Scientist: The target is a BRO-N domain-containing protein from Staphylococcus, possibly just one domain of it.

Target sequence: MIKQIFNDKEIRFIEKEDEYWAVAGDVAKVLGYSHTPHMTRLLDESEKAVHNVVTVKGKQNAVIILEIGIYEAIWNSRRDEAQEF

Starting nanobody, numbered sequentially along the chain: QVQLQESGGGLVQSGGSLRLSCAASRNNGELLVAGWYRQAPGNQRELVASIFRGGKINYVDSVKGRFTISRDIAENTVYLQMNSLNPEDTAVYYCKGFFKHAGDFDFYWGKGTQVTVSS

Here is the predicted structure of the unmutated complex.
């Protein structure tokens, strides 16, 4: 599991089947979505999966999204804005 | 730095058609997402249509069935075919692109092209 820092927030990445996936909840926090499903409902089912992620509280199932799903989420989070990211 | 340049705007009568083009120059990255926005006088800029790598397309409800967004990957160009135009479509139309470069990601805006639809 790889961790990256964006805007002082951590995004967890998981390698699965030779692809990198991000924990959806982490992306949603970075992008300012109040609820992760508001972000993920806009993504194709092929861009989402459920994966067991290890936390300090033990193993938990989490929604993960493909790298391209991150780009879609970024785009969707700024779709109504007229300014640079 | 990527530069986006729109073309194809102009004056057209109600019911007419226009095709907008957005070409990227000085591009050393991959276009992940592109979209068309418009801004009418006194209004905020609004998304009209977007197209993602892989072909996923979104439209705002007011243009569905009349506008078609597309891209030419080889020419790195994005198009907006605008049919059945009405005066409410009058606006400056802007292209926006989200690019992946080596080690970085950036958004770029074009300078806009005026579309005027007369009654």
């Amino acid at each position: 599991m790889i961790k990256q820092i964006f805007n002082d927030k951590e995004i967890r990445f998981i390698e699965k089947e030779d692809e990198y996936w991000a924990v959806a909840g982490d992306v949603a926090k970075v992008l300012g979505y109040s609820h992760t499903p508001h972000m993920t409902r806009l993504l194709d089912e092929s861009e989402k999966a459920v994966h067991n992620v290890v936390t300090v509280k033990g193993k938990q199932n989490a929604v993960i999204i493909l790298e391209i799903g991150i780009y879609e989420a970024i785009w969707n989070s700024r779709r109504d804005e007229a300014q640079e990211f | 730095q990527v530069q986006l340049q729109e073309s194809g705007g102009g004056l057209v009568q109600s019911g007419g058609s226009l095709r907008l083009s957005c070409a990227a120059s000085r591009n050393n990255g991959e276009l992940l997402v592109a979209g068309w926005y418009r801004q009418a006088p006194g209004n905020q800029r609004e998304l009209v249509a977007s197209i993602f790598r892989g072909g996923k397309i979104n439209y705002v409800d007011s243009v569905k069935g009349r506008f078609t967004i597309s891209r030419d990957i080889a020419e790195n160009t994005v198009y907006l075919q605008m049919n059945s135009l009405n005066p409410e479509d009058t606006a400056v139309y802007y292209c926006k692109g989200f690019f992946k470069h080596a080690g970085d990601f950036d958004f770029y805006w074009g300078k806009g092209t005026q579309v005027t639809v007369s009654s």

Where does the nanobody sit?

Colleague: On a mostly helical site. Target Y71, I74 and W75 form a hydrophobic patch, bordered by acidic D44, E47, E67 and E72 and basic R78 and R79. All structures and binding effects here are computed, not measured.

Scientist: What does F52Y do in the binder's CDR2?

Colleague: Predicted binding is essentially unchanged, so the starting design stays. Phenylalanine lies against target E72 and W75, whereas tyrosine keeps only E72. As the pose shifts, binder K56 gains a salt bridge to target E47, but binder Y37 loses target R79.

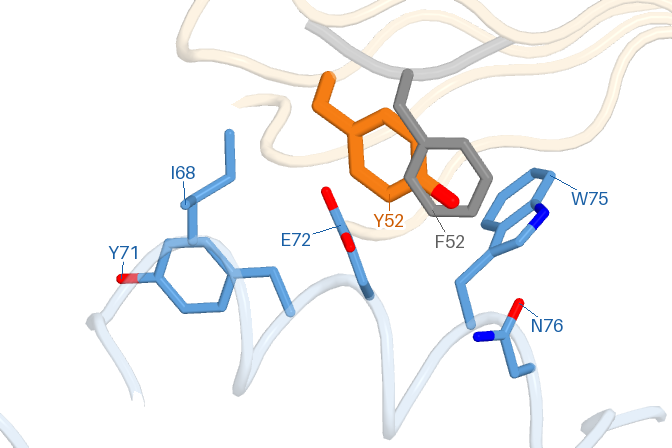
F52Y near target E72 and W75, with the old side chain gray, the new one orange and target residues blue. Throughout, dashed lines are the polar contacts of just the one model drawn; some don't hold up in repeat predictions, and the text doesn't count them.

Scientist: And F105M, in CDR3?

Colleague: It performs about the same in silico and is not kept. Methionine rests on target Y71 as phenylalanine does, suggesting that this contact does not require a ring.

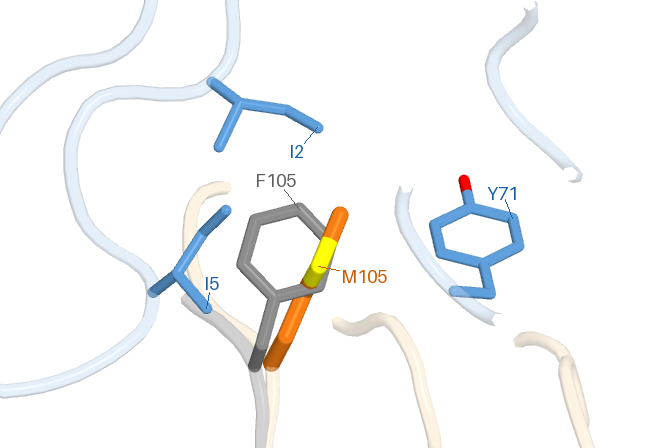
F105M near target I2, I5 and Y71, with the old binder overlaid on the new pose.

Scientist: What about L32Y+R53L+K56H+F105W, across all three CDRs?

Colleague: Predicted binding is reduced, and the mutant cannot be placed reliably. Binder L32 and F105 originally meet target Y71, R53 meets target I68, and K56 pairs with target D44 and E72. Shorter, mostly neutral histidine may forfeit those salt bridges, but no mutation is isolated.

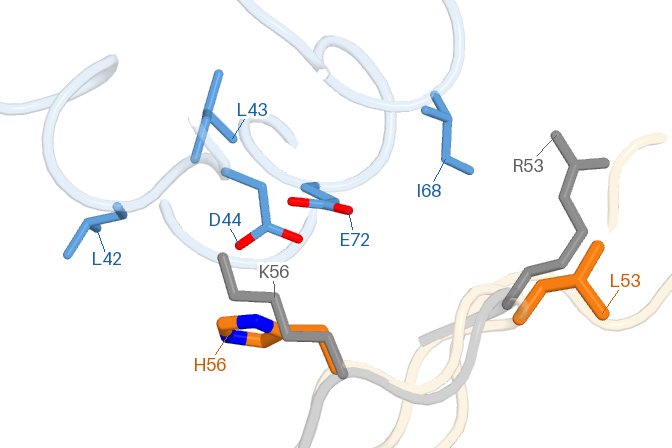
K56H and R53L overlaid on the earlier pose, near target D44, I68 and E72.

Scientist: How does F98L in CDR3 fare?

Colleague: It outperforms the start in silico and becomes the best design so far. Leucine keeps phenylalanine's contacts with target I74 and W75 but gives up Y71. The pose shifts and binder F105 reaches target I74, so a smaller side chain may let the loop settle better.

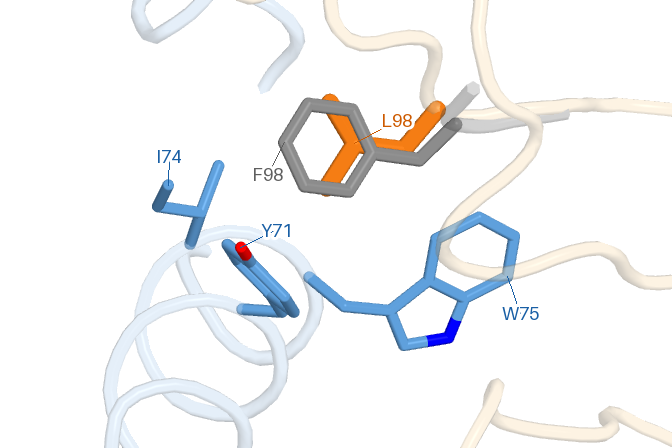
F98L beside target Y71, I74 and W75.

Scientist: And L98V at the same position?

Colleague: Predicted binding is reduced, so leucine stays. No dependable pose emerges. Valine is shorter and branches next to the backbone, which may fit less well against target I74 and W75.

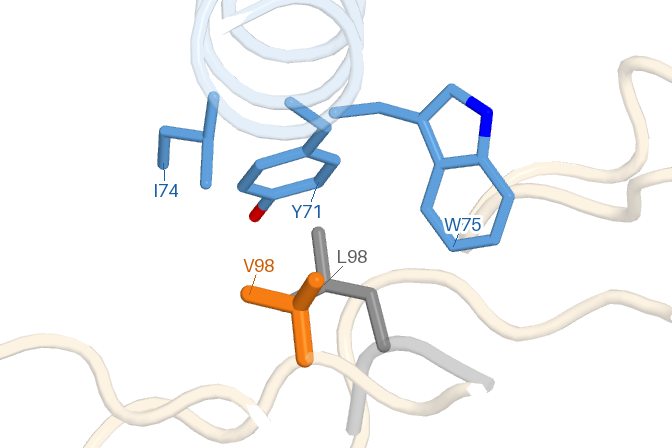
L98V beside target Y71, I74 and W75.

Scientist: What comes of L32R+V33Y+K96P+F105V, in CDR1 and CDR3?

Colleague: This mutant underperforms by a wide margin in silico, with no trustworthy pose. Binder L32 and F105 otherwise cover target Y71, while V33 and K96 flank target W75. New charge, altered bulk or proline's backbone constraint could each disturb that packing.

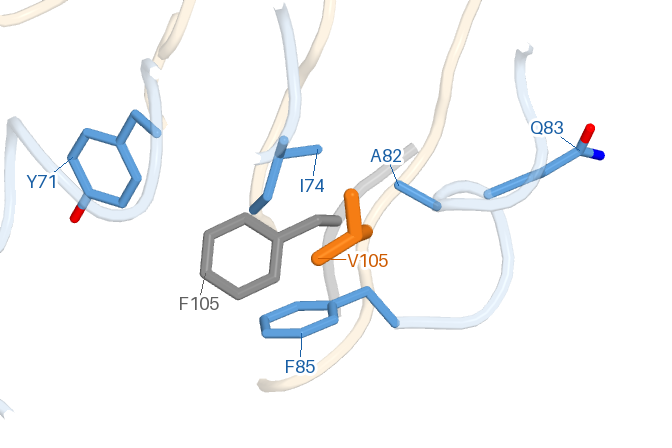
F105V overlaid on the earlier pose, near target Y71, I74 and F85.

Scientist: What about S50W+R53L in CDR2?

Colleague: Predicted binding is improved, and both are carried forward. Serine touches target W75, while tryptophan spans W75 and R79 in a shifted pose. Binder R53 by now packs against and hydrogen-bonds to target Y71, whereas leucine only grazes target I68. The broad indole plausibly helps, though the mutations are not separated.

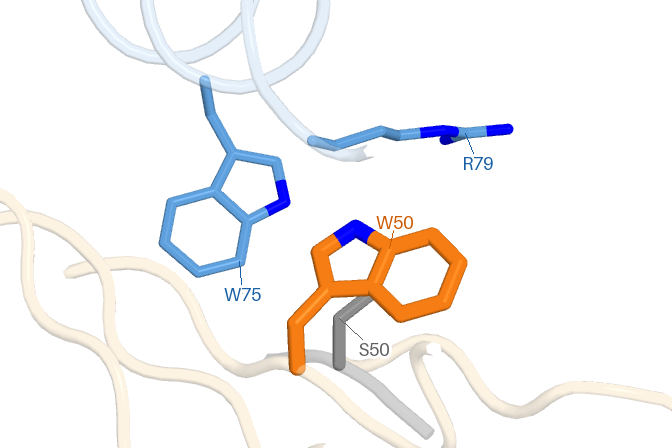
S50W beside target W75 and R79.

Scientist: And F52Y+K56R, also in CDR2?

Colleague: The pair outperforms in silico, giving a new best design so far. Tyrosine keeps target E72, leaves I68 and adds a hydrogen bond to N76. Arginine retains lysine's salt bridges to target E47 and E72, while the one to D44 becomes a packing contact. F52Y alone makes little difference in the starting design, so the gain may depend on arginine or on the changed surroundings.

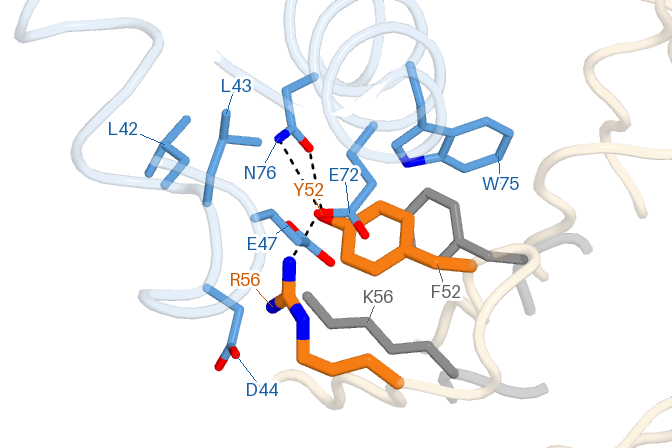
F52Y+K56R near target D44, E47, E72 and N76.

Scientist: How does G35L+L53W+G54R+L98A, across the three CDRs, compare?

Colleague: Predicted binding is greatly reduced, and the pose is uncertain. The binder's glycines lie just within reach of target W75 and I68, perhaps with little room for side chains. Alanine could also lose binder L98's contact with target I74, and tryptophan could disturb L53's with target I68 and Y71.

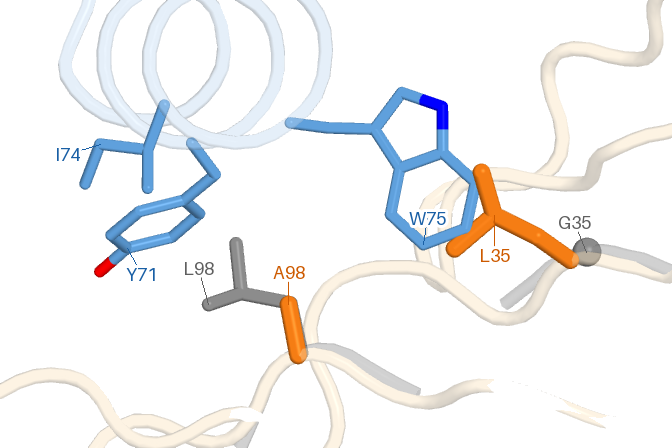
L98A and G35L overlaid on the earlier pose, near target Y71, I74 and W75.

Scientist: What does V33R do in CDR1?

Colleague: It underperforms severely in silico and yields no reliable placement. Valine sits against target W75, where a long, charged side chain is probably hard to accommodate.

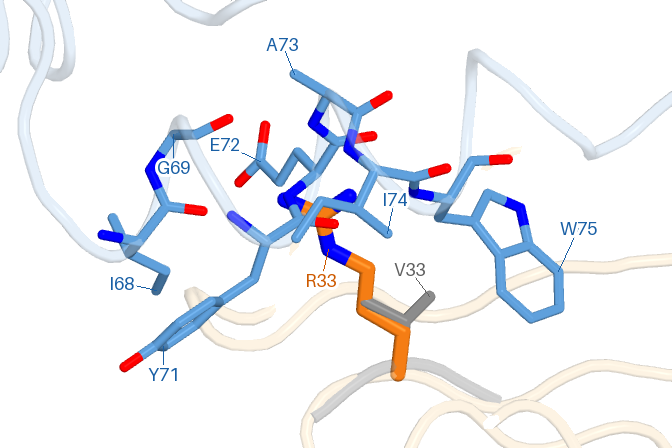
V33R overlaid on the earlier pose, near target Y71, E72 and W75.

Scientist: And G35M+L53I, in CDR1 and CDR2?

Colleague: Predicted binding is sharply reduced. The nanobody sits differently: methionine meets target I68, whereas glycine skims target W75, and isoleucine loses leucine's hold on target I68 and Y71. Bulk at binder position 35 may be incompatible with the earlier pose, though it is never tested alone.

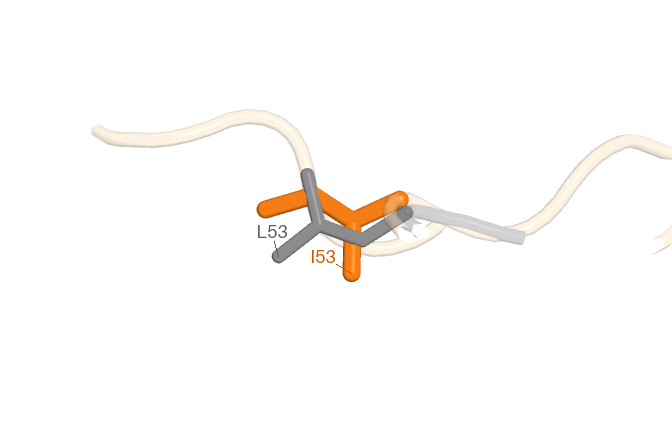
L53I with the old binder overlaid on the new pose and no target residue near enough to draw.

Scientist: What about K96D, at the base of CDR3?

Colleague: There is a large reduction in predicted binding. Aspartate still touches target W75 and swaps lysine's hydrogen bond to the target R78 backbone for a salt bridge with that residue. However, binder Y37 loses its packing on target W75 and its hydrogen bond to the R79 backbone. The new charge pair apparently cannot compensate.

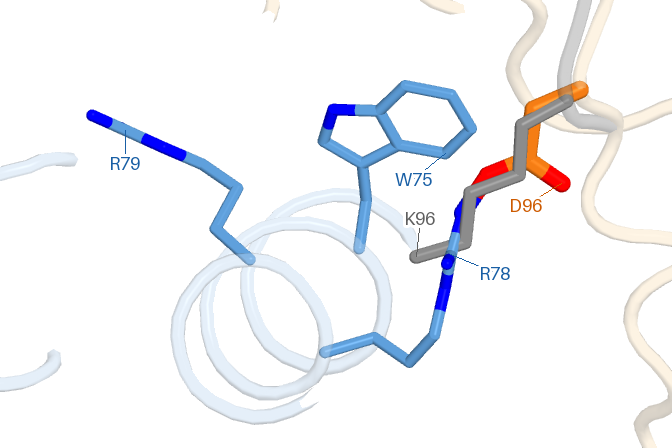
K96D near target W75, R78 and R79.

Scientist: How about G54S+F99V, in CDR2 and CDR3?

Colleague: Predicted binding is about unchanged, and the pair is not kept. Serine brushes target E47 and E72 as well as glycine's neighbor I68, while binder position 99 has no lasting contact either way. Binder W109 gains target A82, but losses elsewhere include binder K100's salt bridge to target E67.

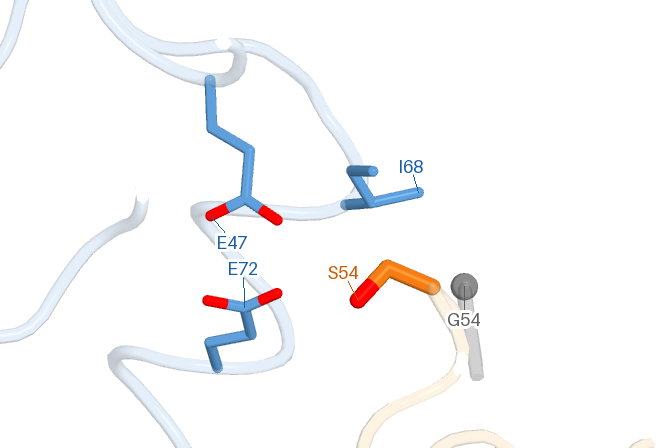
G54S near target E47, I68 and E72.

Scientist: What does L98V do in the best design so far?

Colleague: Here it underperforms heavily in silico. Valine touches target I74 and W75, whereas leucine at this stage touches only I74, so the contacts do not explain the drop.

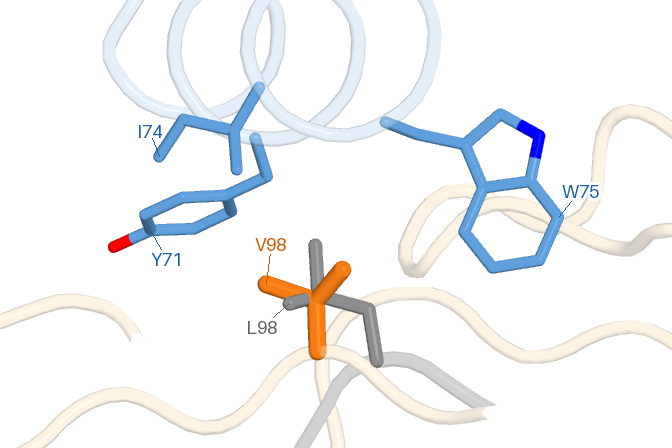
L98V near target Y71, I74 and W75.

Scientist: And A34L+L53W, in CDR1 and CDR2?

Colleague: Predicted binding is reduced. Binder position 34 hardly reaches target W75 with either side chain, while tryptophan loses leucine's packing against target I68 and Y71. That loss may contribute, as may the extra bulk within CDR1.

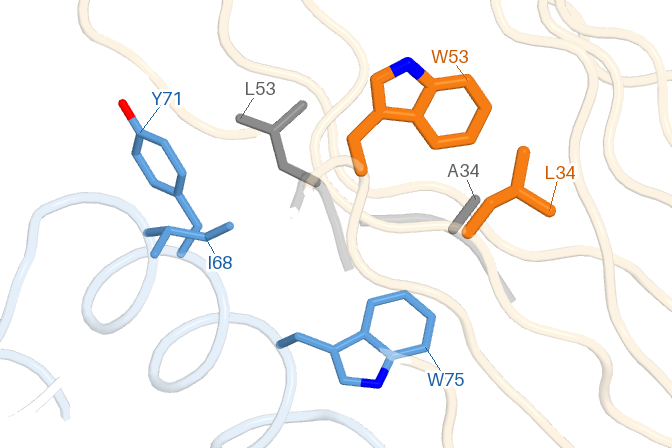
A34L+L53W near target I68, Y71 and W75.

Scientist: What about L32M+L53Y+G54S+H101Y, across the three CDRs?

Colleague: Predicted binding is improved, and all four are kept. Methionine preserves leucine's contact with target Y71. Binder Y53 gives up packing on target I68 and Y71, merely grazing I68; S54 makes only glancing contacts, and position 101 makes no steady ones before or after. Elsewhere, binder L98 regains target W75, and binder K100 takes over from F105 on target Y71. The benefit may be indirect, and no single mutation can be credited.

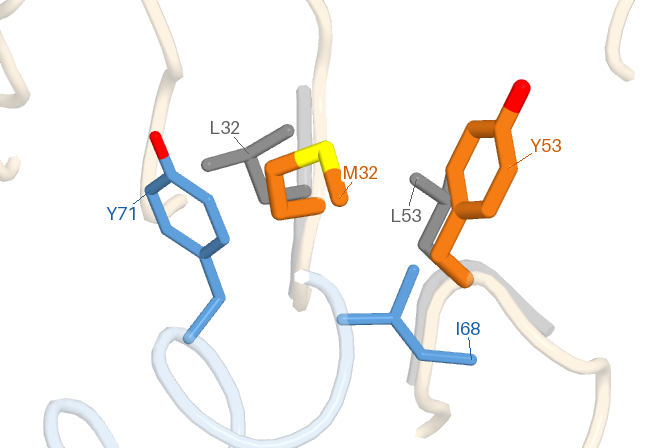
L53Y and L32M near target I68 and Y71.

Scientist: Which design is best overall?

Colleague: That mutant, which far outperforms the start in silico and has a confidently predicted interface. It carries L32M+S50W+F52Y+R53Y+G54S+K56R+F98L+H101Y.

Final sequence: QVQLQESGGGLVQSGGSLRLSCAASRNNGELMVAGWYRQAPGNQRELVAWIYYSGRINYVDSVKGRFTISRDIAENTVYLQMNSLNPEDTAVYYCKGLFKYAGDFDFYWGKGTQVTVSS

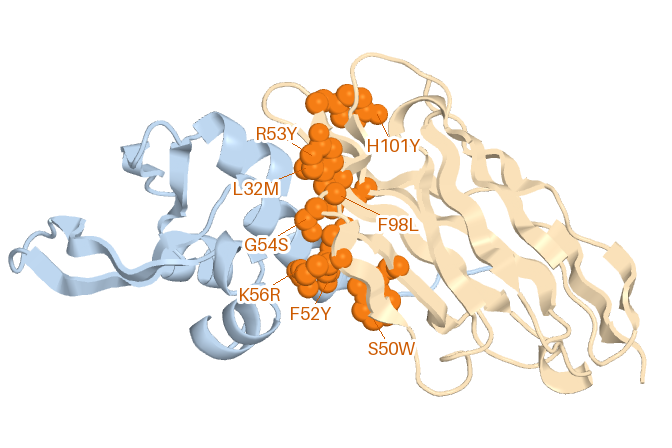
The final complex, with the target pale blue, the binder pale orange and side chains that differ from the start as orange spheres.

Scientist: So what does this target want from a binder?

Colleague: The predictions favor close hydrophobic cover of target Y71, I74 and W75. The binder supplies it with M32, compact V33, leucine rather than phenylalanine or valine at 98, and aromatic Y37, W50, F105 and F107. Around that core, they favor positive binder side chains facing acids: R56 with target E47 and E72, and K100 with target E67. Hydrogen bonds complete the rim, from binder Y52 to target N76 and from binder K96 and Y37 to the target backbone at R78 and R79.

The predictions disfavor arginine at binder position 33, aspartate at 96 and valine at 98. Bulk at 34 or 35 also looks risky, although that evidence comes only from combined mutations.